# Substitutions in a minibinder against a Veillonella flavodoxin family protein

The target was a flavodoxin family protein from Veillonella.

Target sequence: MDTKKNLTYIVIYSSVTGNTKQVAEAIADELPQGTPCVRAQDAPEDLSRYDVVCLGFWANQLQADALAQTVLTRIHNDKVALFMTCGVPPMMKHAKDTMSAAISLLPEGQTPIDTFICQGKVDPKVIALMYKKFPKGHPHGQSKERDERHKEGATHPDANDIALAKEFARRI

Starting binder sequence: SEEDREFLKEVFEEFNIKPSDEKFEKILKIFEKASPEQQFNILSFLVNALSKNPDAFEELLAFFQ

Predicted complex (target, then binder):
Amino acid sequence: MDTKKNLTYIVIYSSVTGNTKQVAEAIADELPQGTPCVRAQDAPEDLSRYDVVCLGFWANQLQADALAQTVLTRIHNDKVALFMTCGVPPMMKHAKDTMSAAISLLPEGQTPIDTFICQGKVDPKVIALMYKKFPKGHPHGQSKERDERHKEGATHPDANDIALAKEFARRI
Amino acid sequence: SEEDREFLKEVFEEFNIKPSDEKFEKILKIFEKASPEQQFNILSFLVNALSKNPDAFEELLAFFQ
Repeated sequence: MDTKKNLTYIVIYSSVTGNTKQVAEAIADELPQGTPCVRAQDAPEDLSRYDVVCLGFWANQLQADALAQTVLTRIHNDKVALFMTCGVPPMMKHAKDTMSAAISLLPEGQTPIDTFICQGKVDPKVIALMYKKFPKGHPHGQSKERDERHKEGATHPDANDIALAKEFARRI
Repeated sequence: SEEDREFLKEVFEEFNIKPSDEKFEKILKIFEKASPEQQFNILSFLVNALSKNPDAFEELLAFFQ
């Protein structure tokens, strides 16, 4: 059925709120049994034993997060796959640019075989703290548009997001 | 700023995060220099990581410098 049964994979993730970890675990579950799923800070220095490196990160100021960047620069493997979560509402509209910036950090000549982007959960408690810090009328404060985006984000990653992540895993 | 210090104290109390004075000052310094977007990310870390696992402090420092 799948040529993937003979390939070796590693899933590496960098996660703040658990969103990227949840997606990474779903991806690893679809890959061959025994596929490691490790934090970026725990990733092996030598990745050459793996046919496919799958790296997940979260969007931070239009870039991959700093820990993910330390891994991106050393993936020399023939096959690289990248995935990203965007939990911060303003970053979703820049998701493609953020993924492109992450790709640019790969070693020269390296291009990922596939990419995946999904929205992570936006924690209502964190939203409440930001509204406390930035009152109504402030550019980053509460508004009807921000309330609707945050309500949508509070339901992610949903079952559909996880299903799409598993389809991504089947393609790599 | 004094506003940021008081705000972070309230956050730490609300989520039962009890850093040493040294760790609090390091987080405050990072938070004061952060853009509003980065402040969102720091708060996400506090609420979802540090409140549940105090050992994650070194991850915060590596993450936000």

All structures, and all gains, losses and ties in binding, were computed rather than measured.

## F to W at position 7, F to A at position 64

Following F to W at position 7 and F to A at position 64, predicted binding was reduced relative to the starting design. In the binder's first helix, F7 had rested on target L129 and K133, while F64 in the fourth helix had met target W58. The variant could not be placed reliably. Either the larger ring or the missing one may have been responsible.

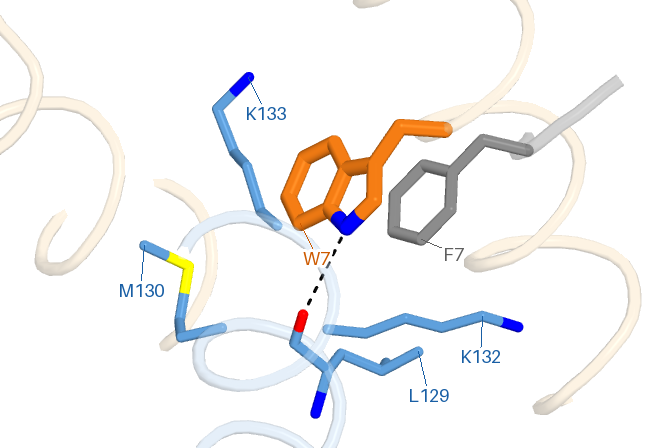
F to W at position 7 near target L129 and K133, with the old side chain gray, the new one orange and target residues blue. The close-ups each come from a single predicted structure, whose polar contacts are dashed; only those that persist from model to model count as bonds in the text.

## E to K at position 10, F to L at position 40

For E to K at position 10 with F to L at position 40, the computed call was worse. E10, in the first helix, had formed a salt bridge with target K132. F40, in the third, had lain against target V88, V122, V126 and M130. No dependable pose emerged, leaving both charge repulsion and poorer hydrophobic filling as possible causes.

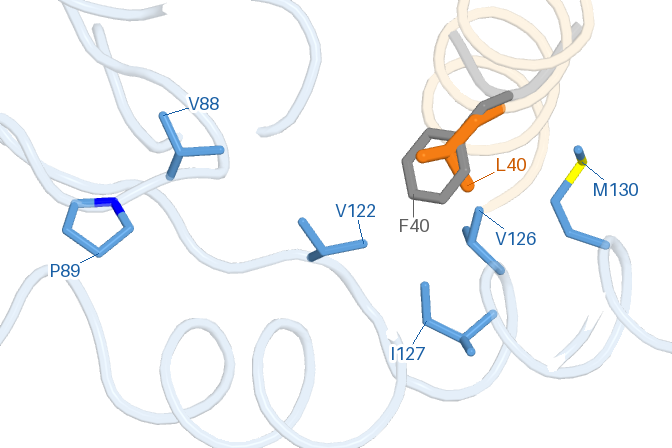
F to L at position 40, with target V88, V122, V126 and M130.

## E to D at position 10, E to N at position 37

Versus the baseline, the variant with E to D at position 10 and E to N at position 37 was predicted to bind about equally well. The shorter D10 still paired with target K132, and N37 in the third helix touched target M91 as E37 had. Binder F15 lost contact with target K125, at no evident cost. The starting design remained the baseline.

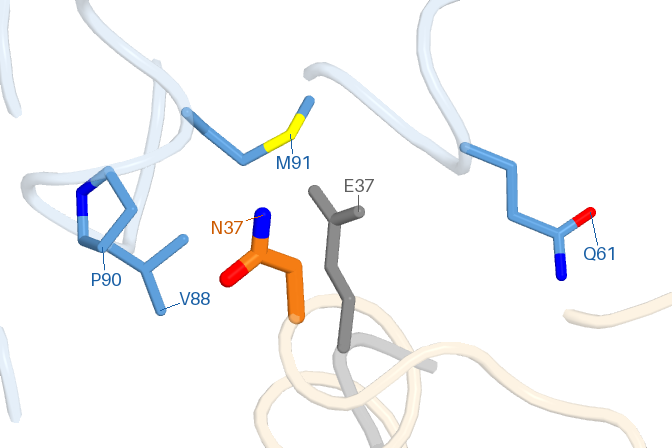
E to N at position 37, with target Q61, P90 and M91.

## Q to S at position 39, F to Y at position 40

With Q to S at position 39 and F to Y at position 40, the modelled binder appeared to bind less tightly. Q39, in the third helix, had only grazed target M130, K133 and F134. A tyrosine hydroxyl might have been unwelcome in the hydrophobic site around F40, but the pose was uncertain and the substitutions were not separated.

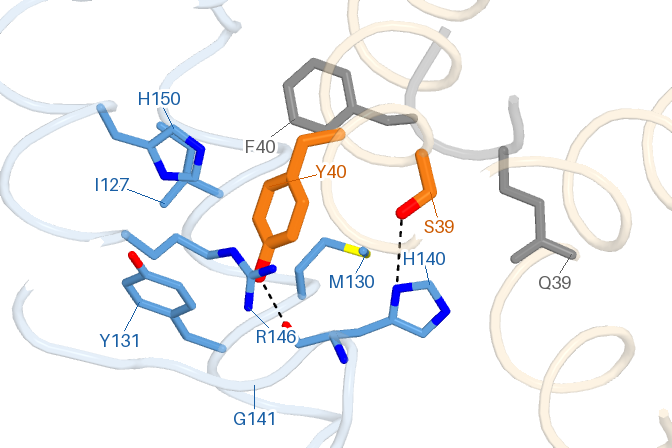
Q to S at position 39 and F to Y at position 40, with target I127, M130, H140 and H150.

## A to K at position 49

Here A to K at position 49 raised predicted binding greatly. Alanine in the third helix had scarcely reached target V16, whereas lysine donated a hydrogen bond to the backbone of target S15. Its length probably let it engage a polar group beyond alanine's reach. Although binder V47 lost contact with target K125, this variant became the baseline.

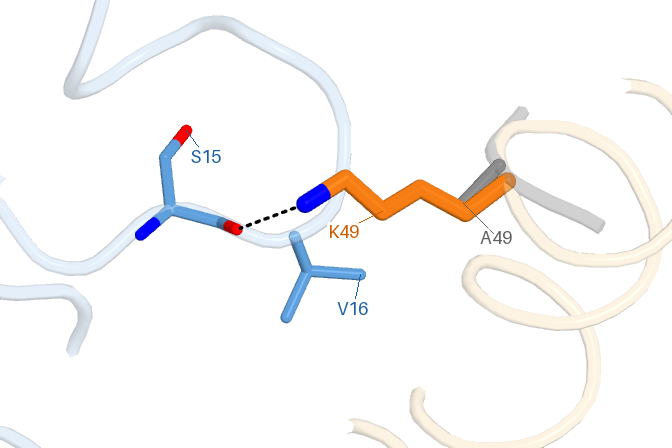
A to K at position 49, with target S15 and V16.

## Q to E at position 38

Following Q to E at position 38, computed binding was reduced. This third-helix residue still touched target Q61 but no longer hydrogen-bonded to it. Binder E14 replaced E10 as the partner of target K132, binder E59 lost a hydrogen bond to target Q41, and binder F63 left target D65. Exchanging an amide for a negative charge may have unsettled more than the local contact.

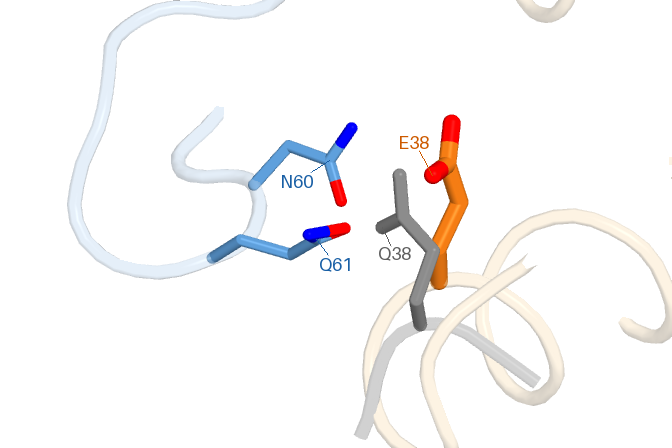
Q to E at position 38, with target N60 and Q61.

## A to F at position 62

For A to F at position 62, the predicted call was better. Alanine in the fourth helix had touched only target L67, and the ring covered target A66 as well. The added hydrophobic burial apparently outweighed losing the contact of binder N41 with target W58 and the hydrogen bond from binder E59 to target Q41. F62 joined K49 in the baseline.

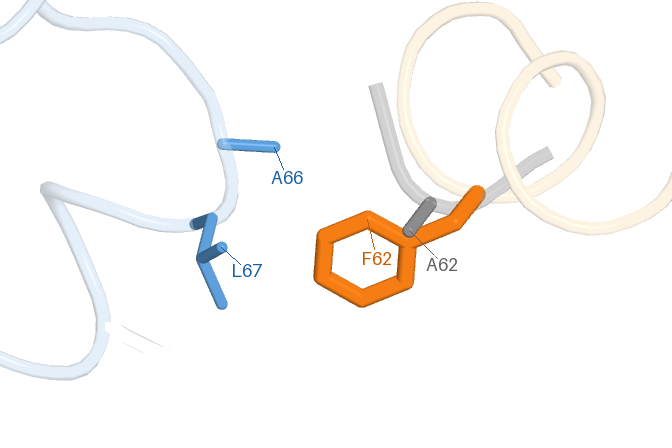
A to F at position 62, with target A66 and L67.

## E to L at position 14, Q to R at position 39

Versus the baseline, the variant with E to L at position 14 and Q to R at position 39 was predicted to be a much weaker binder. E14, in the first helix, had just brushed target L129, and Q39 had been similarly peripheral. Arginine near target K133 could have been repelled, but without a trustworthy pose the contacts did not explain the loss.

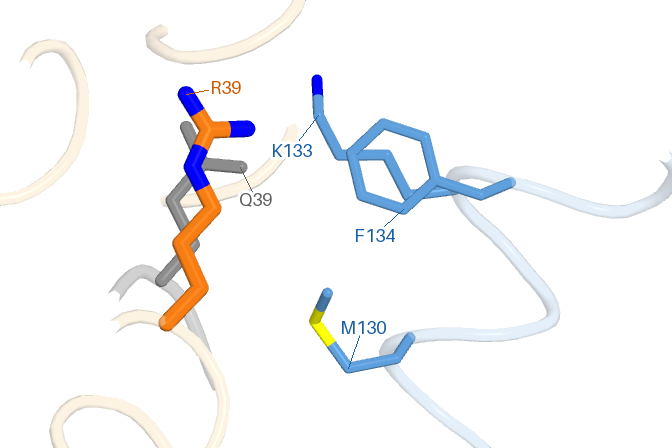
Q to R at position 39, with target M130, K133 and F134.

## D to I at position 4, L to F at position 43

With D to I at position 4 and L to F at position 43, the modelled binder appeared to bind far less tightly and had no reliable placement. D4, in the first helix, had formed a salt bridge with target K133, which isoleucine could not make. L43, in the third, had fitted against target L129 and M130, where a rigid ring may have been too bulky.

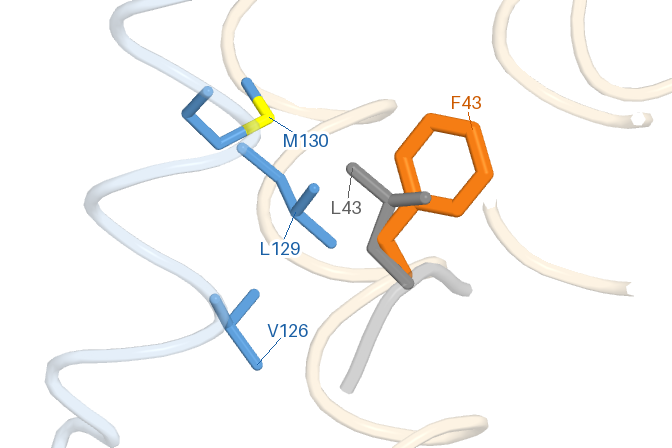
L to F at position 43, laid onto the earlier design's pose, with target V126, L129 and M130.

## L to F at position 43, F to R at position 63

Here L to F at position 43 and F to R at position 63 lowered predicted binding sharply, again leaving the pose uncertain. F63, in the fourth helix, had sat among target V16, W58, D65 and L67, a largely hydrophobic setting for a charge. That both variants carrying F43 fared so badly cast suspicion on it, though it was never tested alone.

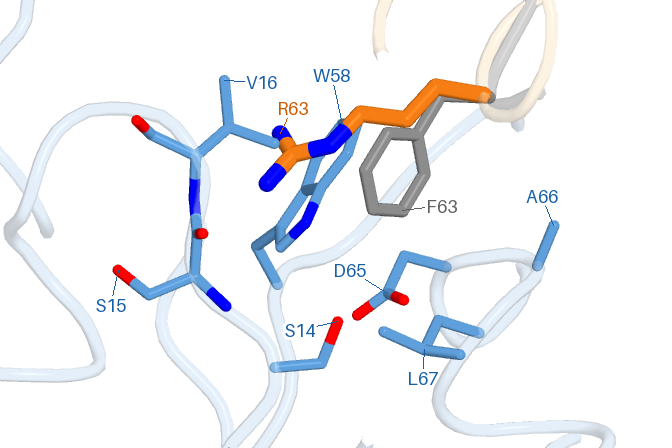
F to R at position 63, laid onto the earlier design's pose, with target V16, W58, D65 and L67.

## Q to K at position 38, F to Q at position 63

Following Q to K at position 38 and F to Q at position 63, predicted binding was essentially unaltered. K38 touched target Q61 without the hydrogen bond. Q63 gave up target V16 and L67 but stayed against W58 and hydrogen-bonded to D65 and the backbone of A66. Binder N41 regained target W58, and binder F62 reached target T70.

Polar bonds may have compensated for the lost ring. K38 lacked the same hydrogen bond as E38, so either that bond mattered little or other gains masked its loss. The baseline was kept.

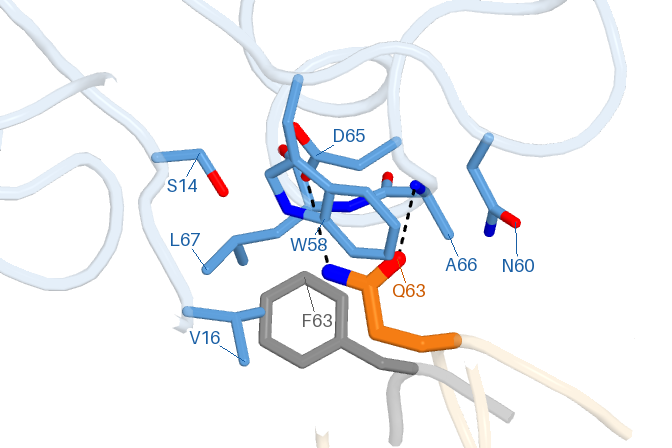
F to Q at position 63, with target W58, D65 and A66.

## Q to H at position 39, N to Q at position 41

For Q to H at position 39 with N to Q at position 41, the computed call was far worse. H39 pressed more fully against target M130, K133 and F134. In the same helix, Q41 touched target W58 and N60 but traded asparagine's hydrogen bond with N60 for one to the backbone of A59. Binder N48 lost contact with target T17. The added contacts may have reflected crowding more than fit.

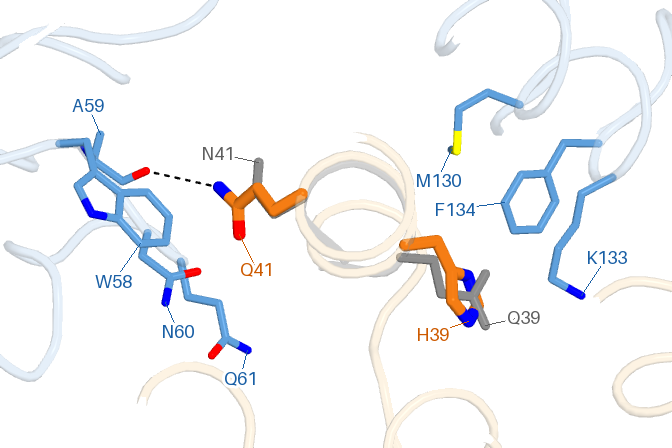
Q to H at position 39 and N to Q at position 41, with target W58, A59, N60, M130, K133 and F134.

## N to Q at position 41

Versus the baseline, the variant with only N to Q at position 41 was predicted to be the weaker binder. Glutamine again met target W58 and bonded to the A59 backbone instead of N60, suggesting that the shorter amide suited this loop better. The drop was smaller than with H39 present, so histidine had probably added its own penalty.

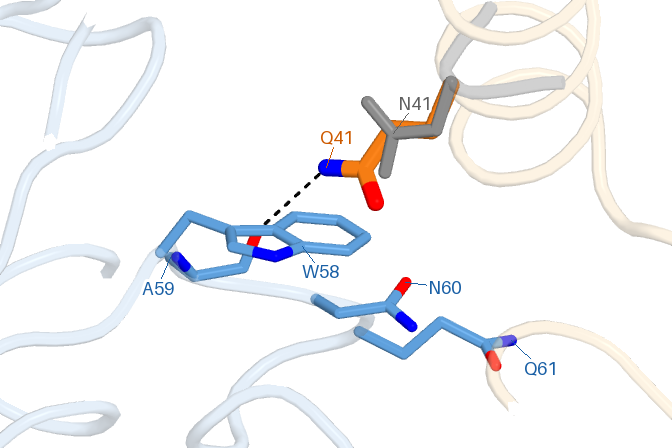
N to Q at position 41, with target W58, A59 and N60.

## F to W at position 40, F to Y at position 64

With F to W at position 40 and F to Y at position 64, the modelled binder appeared to bind much less tightly. W40 kept phenylalanine's contacts with target V122, V126, I127 and M130 and added H150, while Y64 stayed on target W58. The contacts did not account for the loss, though extra bulk or a poorly solvated hydroxyl might have.

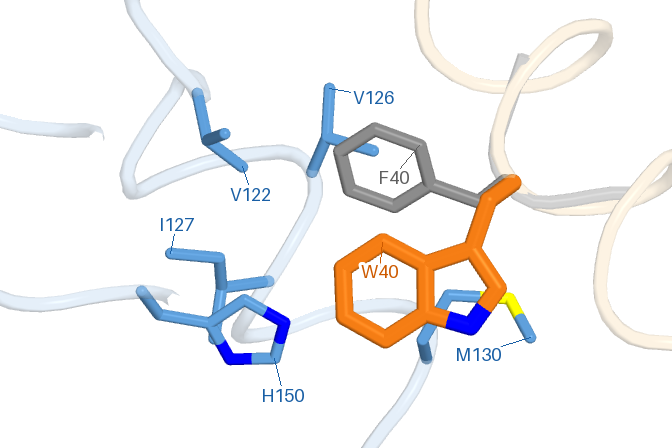
F to W at position 40, with target V122, V126, I127, M130 and H150.

## E to D at position 10

Here E to D at position 10 kept predicted binding about steady. This time aspartate lost the salt bridge to target K132 and found no lasting partner. The bridge therefore seemed dispensable, as exposed ion pairs often are. The baseline retained E10.

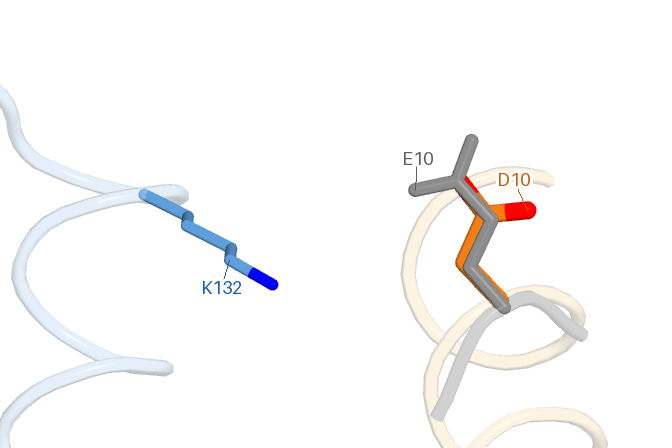
E to D at position 10, with target K132.

## P to W at position 36, S to T at position 44

Following P to W at position 36 and S to T at position 44, both in the third helix, predicted binding was enhanced. Tryptophan kept proline's contacts with target F134 and H140 and added M130, which binder F40 relinquished. Serine had rested on target V126, whereas threonine only skimmed it and T17. The indole's broad surface was a plausible source of the gain, but neither substitution was isolated. Both entered the baseline.

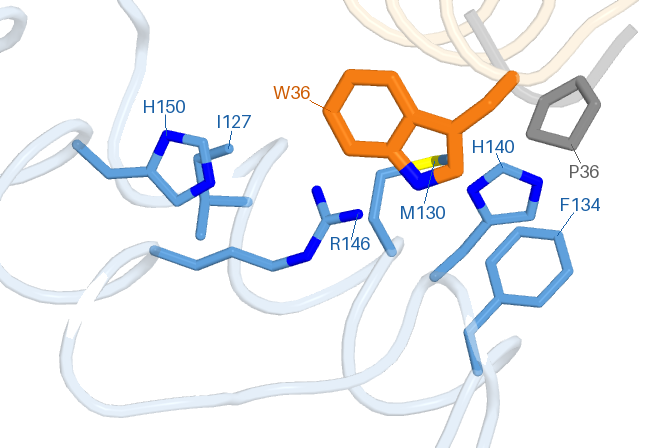
P to W at position 36, with target M130, F134 and H140.

## F to G at position 64

For F to G at position 64, the predicted call was far worse. The ring had lain against target W58 and N60, and glycine held neither. Binder N41 lost its hydrogen bond to target N60, while binder K49 and F63 left target V16 and D65, respectively. Binder T44 gained only target T17. F64 apparently anchored this region, consistent with the poor showing of the variant containing A64.

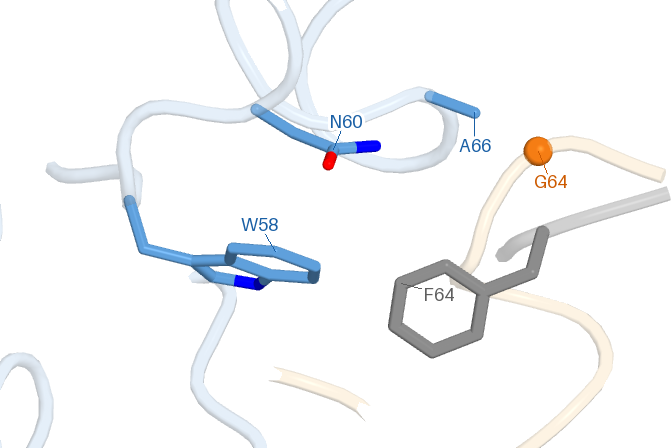
F to G at position 64, with target W58, N60 and A66.

## F to L at position 62

Versus the baseline, the variant with F to L at position 62 was predicted to bind more weakly. Leucine lost target A66 and hardly reached L67. Elsewhere, binder E37 met target N60, binder F40 regained target M130, and binder K49 bonded to the target V16 backbone, without making up the difference. Like alanine, leucine seemed too small to cover this patch.

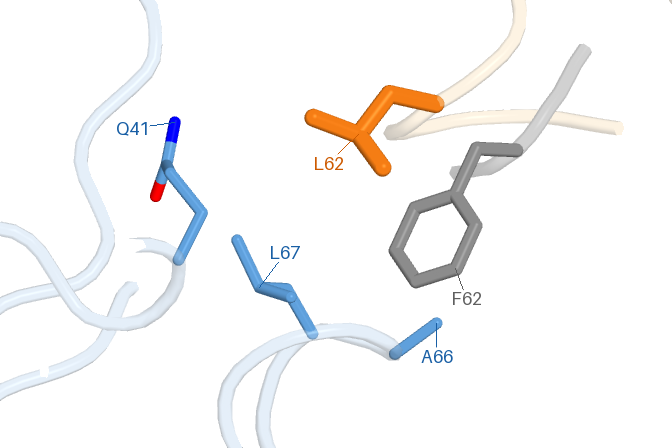
F to L at position 62, with target A66 and L67.

## F to G at position 7

With F to G at position 7, the modelled binder appeared to bind less tightly. Glycine left target L129 and only grazed K133 and F134. Binder D4 and F31 lost target K133, and binder V11 lost target L129, while binder E3, L8 and E10 picked up target K136, F134 and K133, respectively. The ring had probably held the first helix in register.

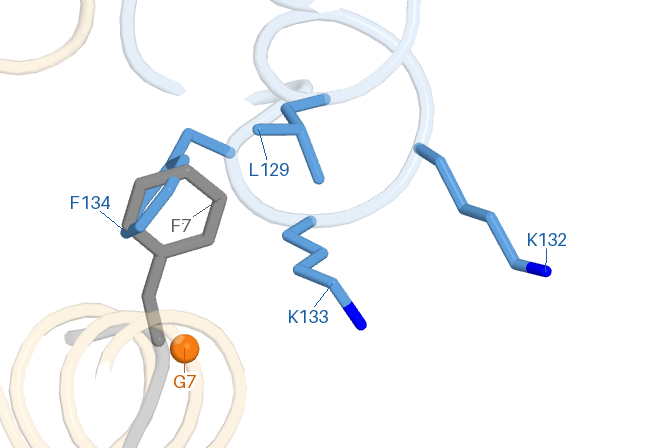
F to G at position 7, with target L129, K133 and F134.

## The resulting design

The best design carried P to W at position 36, S to T at position 44, A to K at position 49 and A to F at position 62. It was predicted to bind far better than the start, with a confidently modelled interface.

Final binder sequence: SEEDREFLKEVFEEFNIKPSDEKFEKILKIFEKASWEQQFNILTFLVNKLSKNPDAFEELLFFFQ

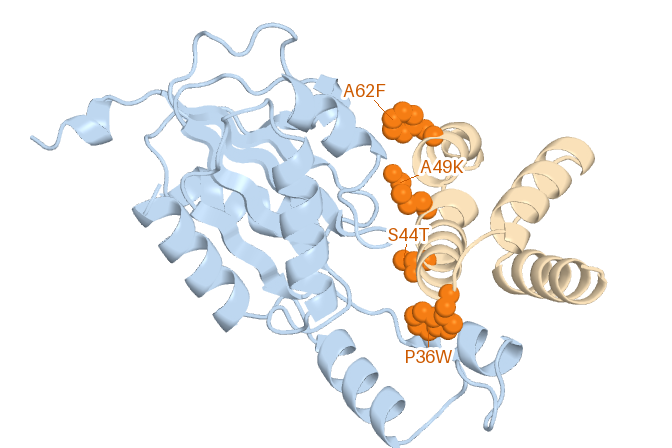
The final complex, with the target pale blue, the binder pale orange and side chains differing from the start as orange spheres.

## What the predictions favored

Along the target helix spanning V126 to K133, the predictions favored hydrophobic cover from binder F7, V11, F15, F40, L43 and V47. W36, introduced with T44, extended that cover to target F134 and H140. Binder D4 and E14 paired with target K133 and K132 in the final model, and binder N48 bonded to target D123. The salt bridge from binder position 10 appeared optional.

Around target W58, N60, A66 and L67, they favored phenylalanine at binder positions 62 and 64 and the short amide of N41. Position 63 accepted glutamine, at least alongside K38. Lysine at position 49 gave the largest predicted gain from a lone substitution, although its contact with the target's S15–V16 loop varied and ended as packing on V16.

The predictions argued against glycine at binder positions 7 and 64, smaller side chains at 62, glutamate at 38 and glutamine at 41. Every variant altering Q39, F40 or L43 also fared worse, but always with a second substitution, so those warnings were less certain. Added contacts alone did not guarantee better predicted binding.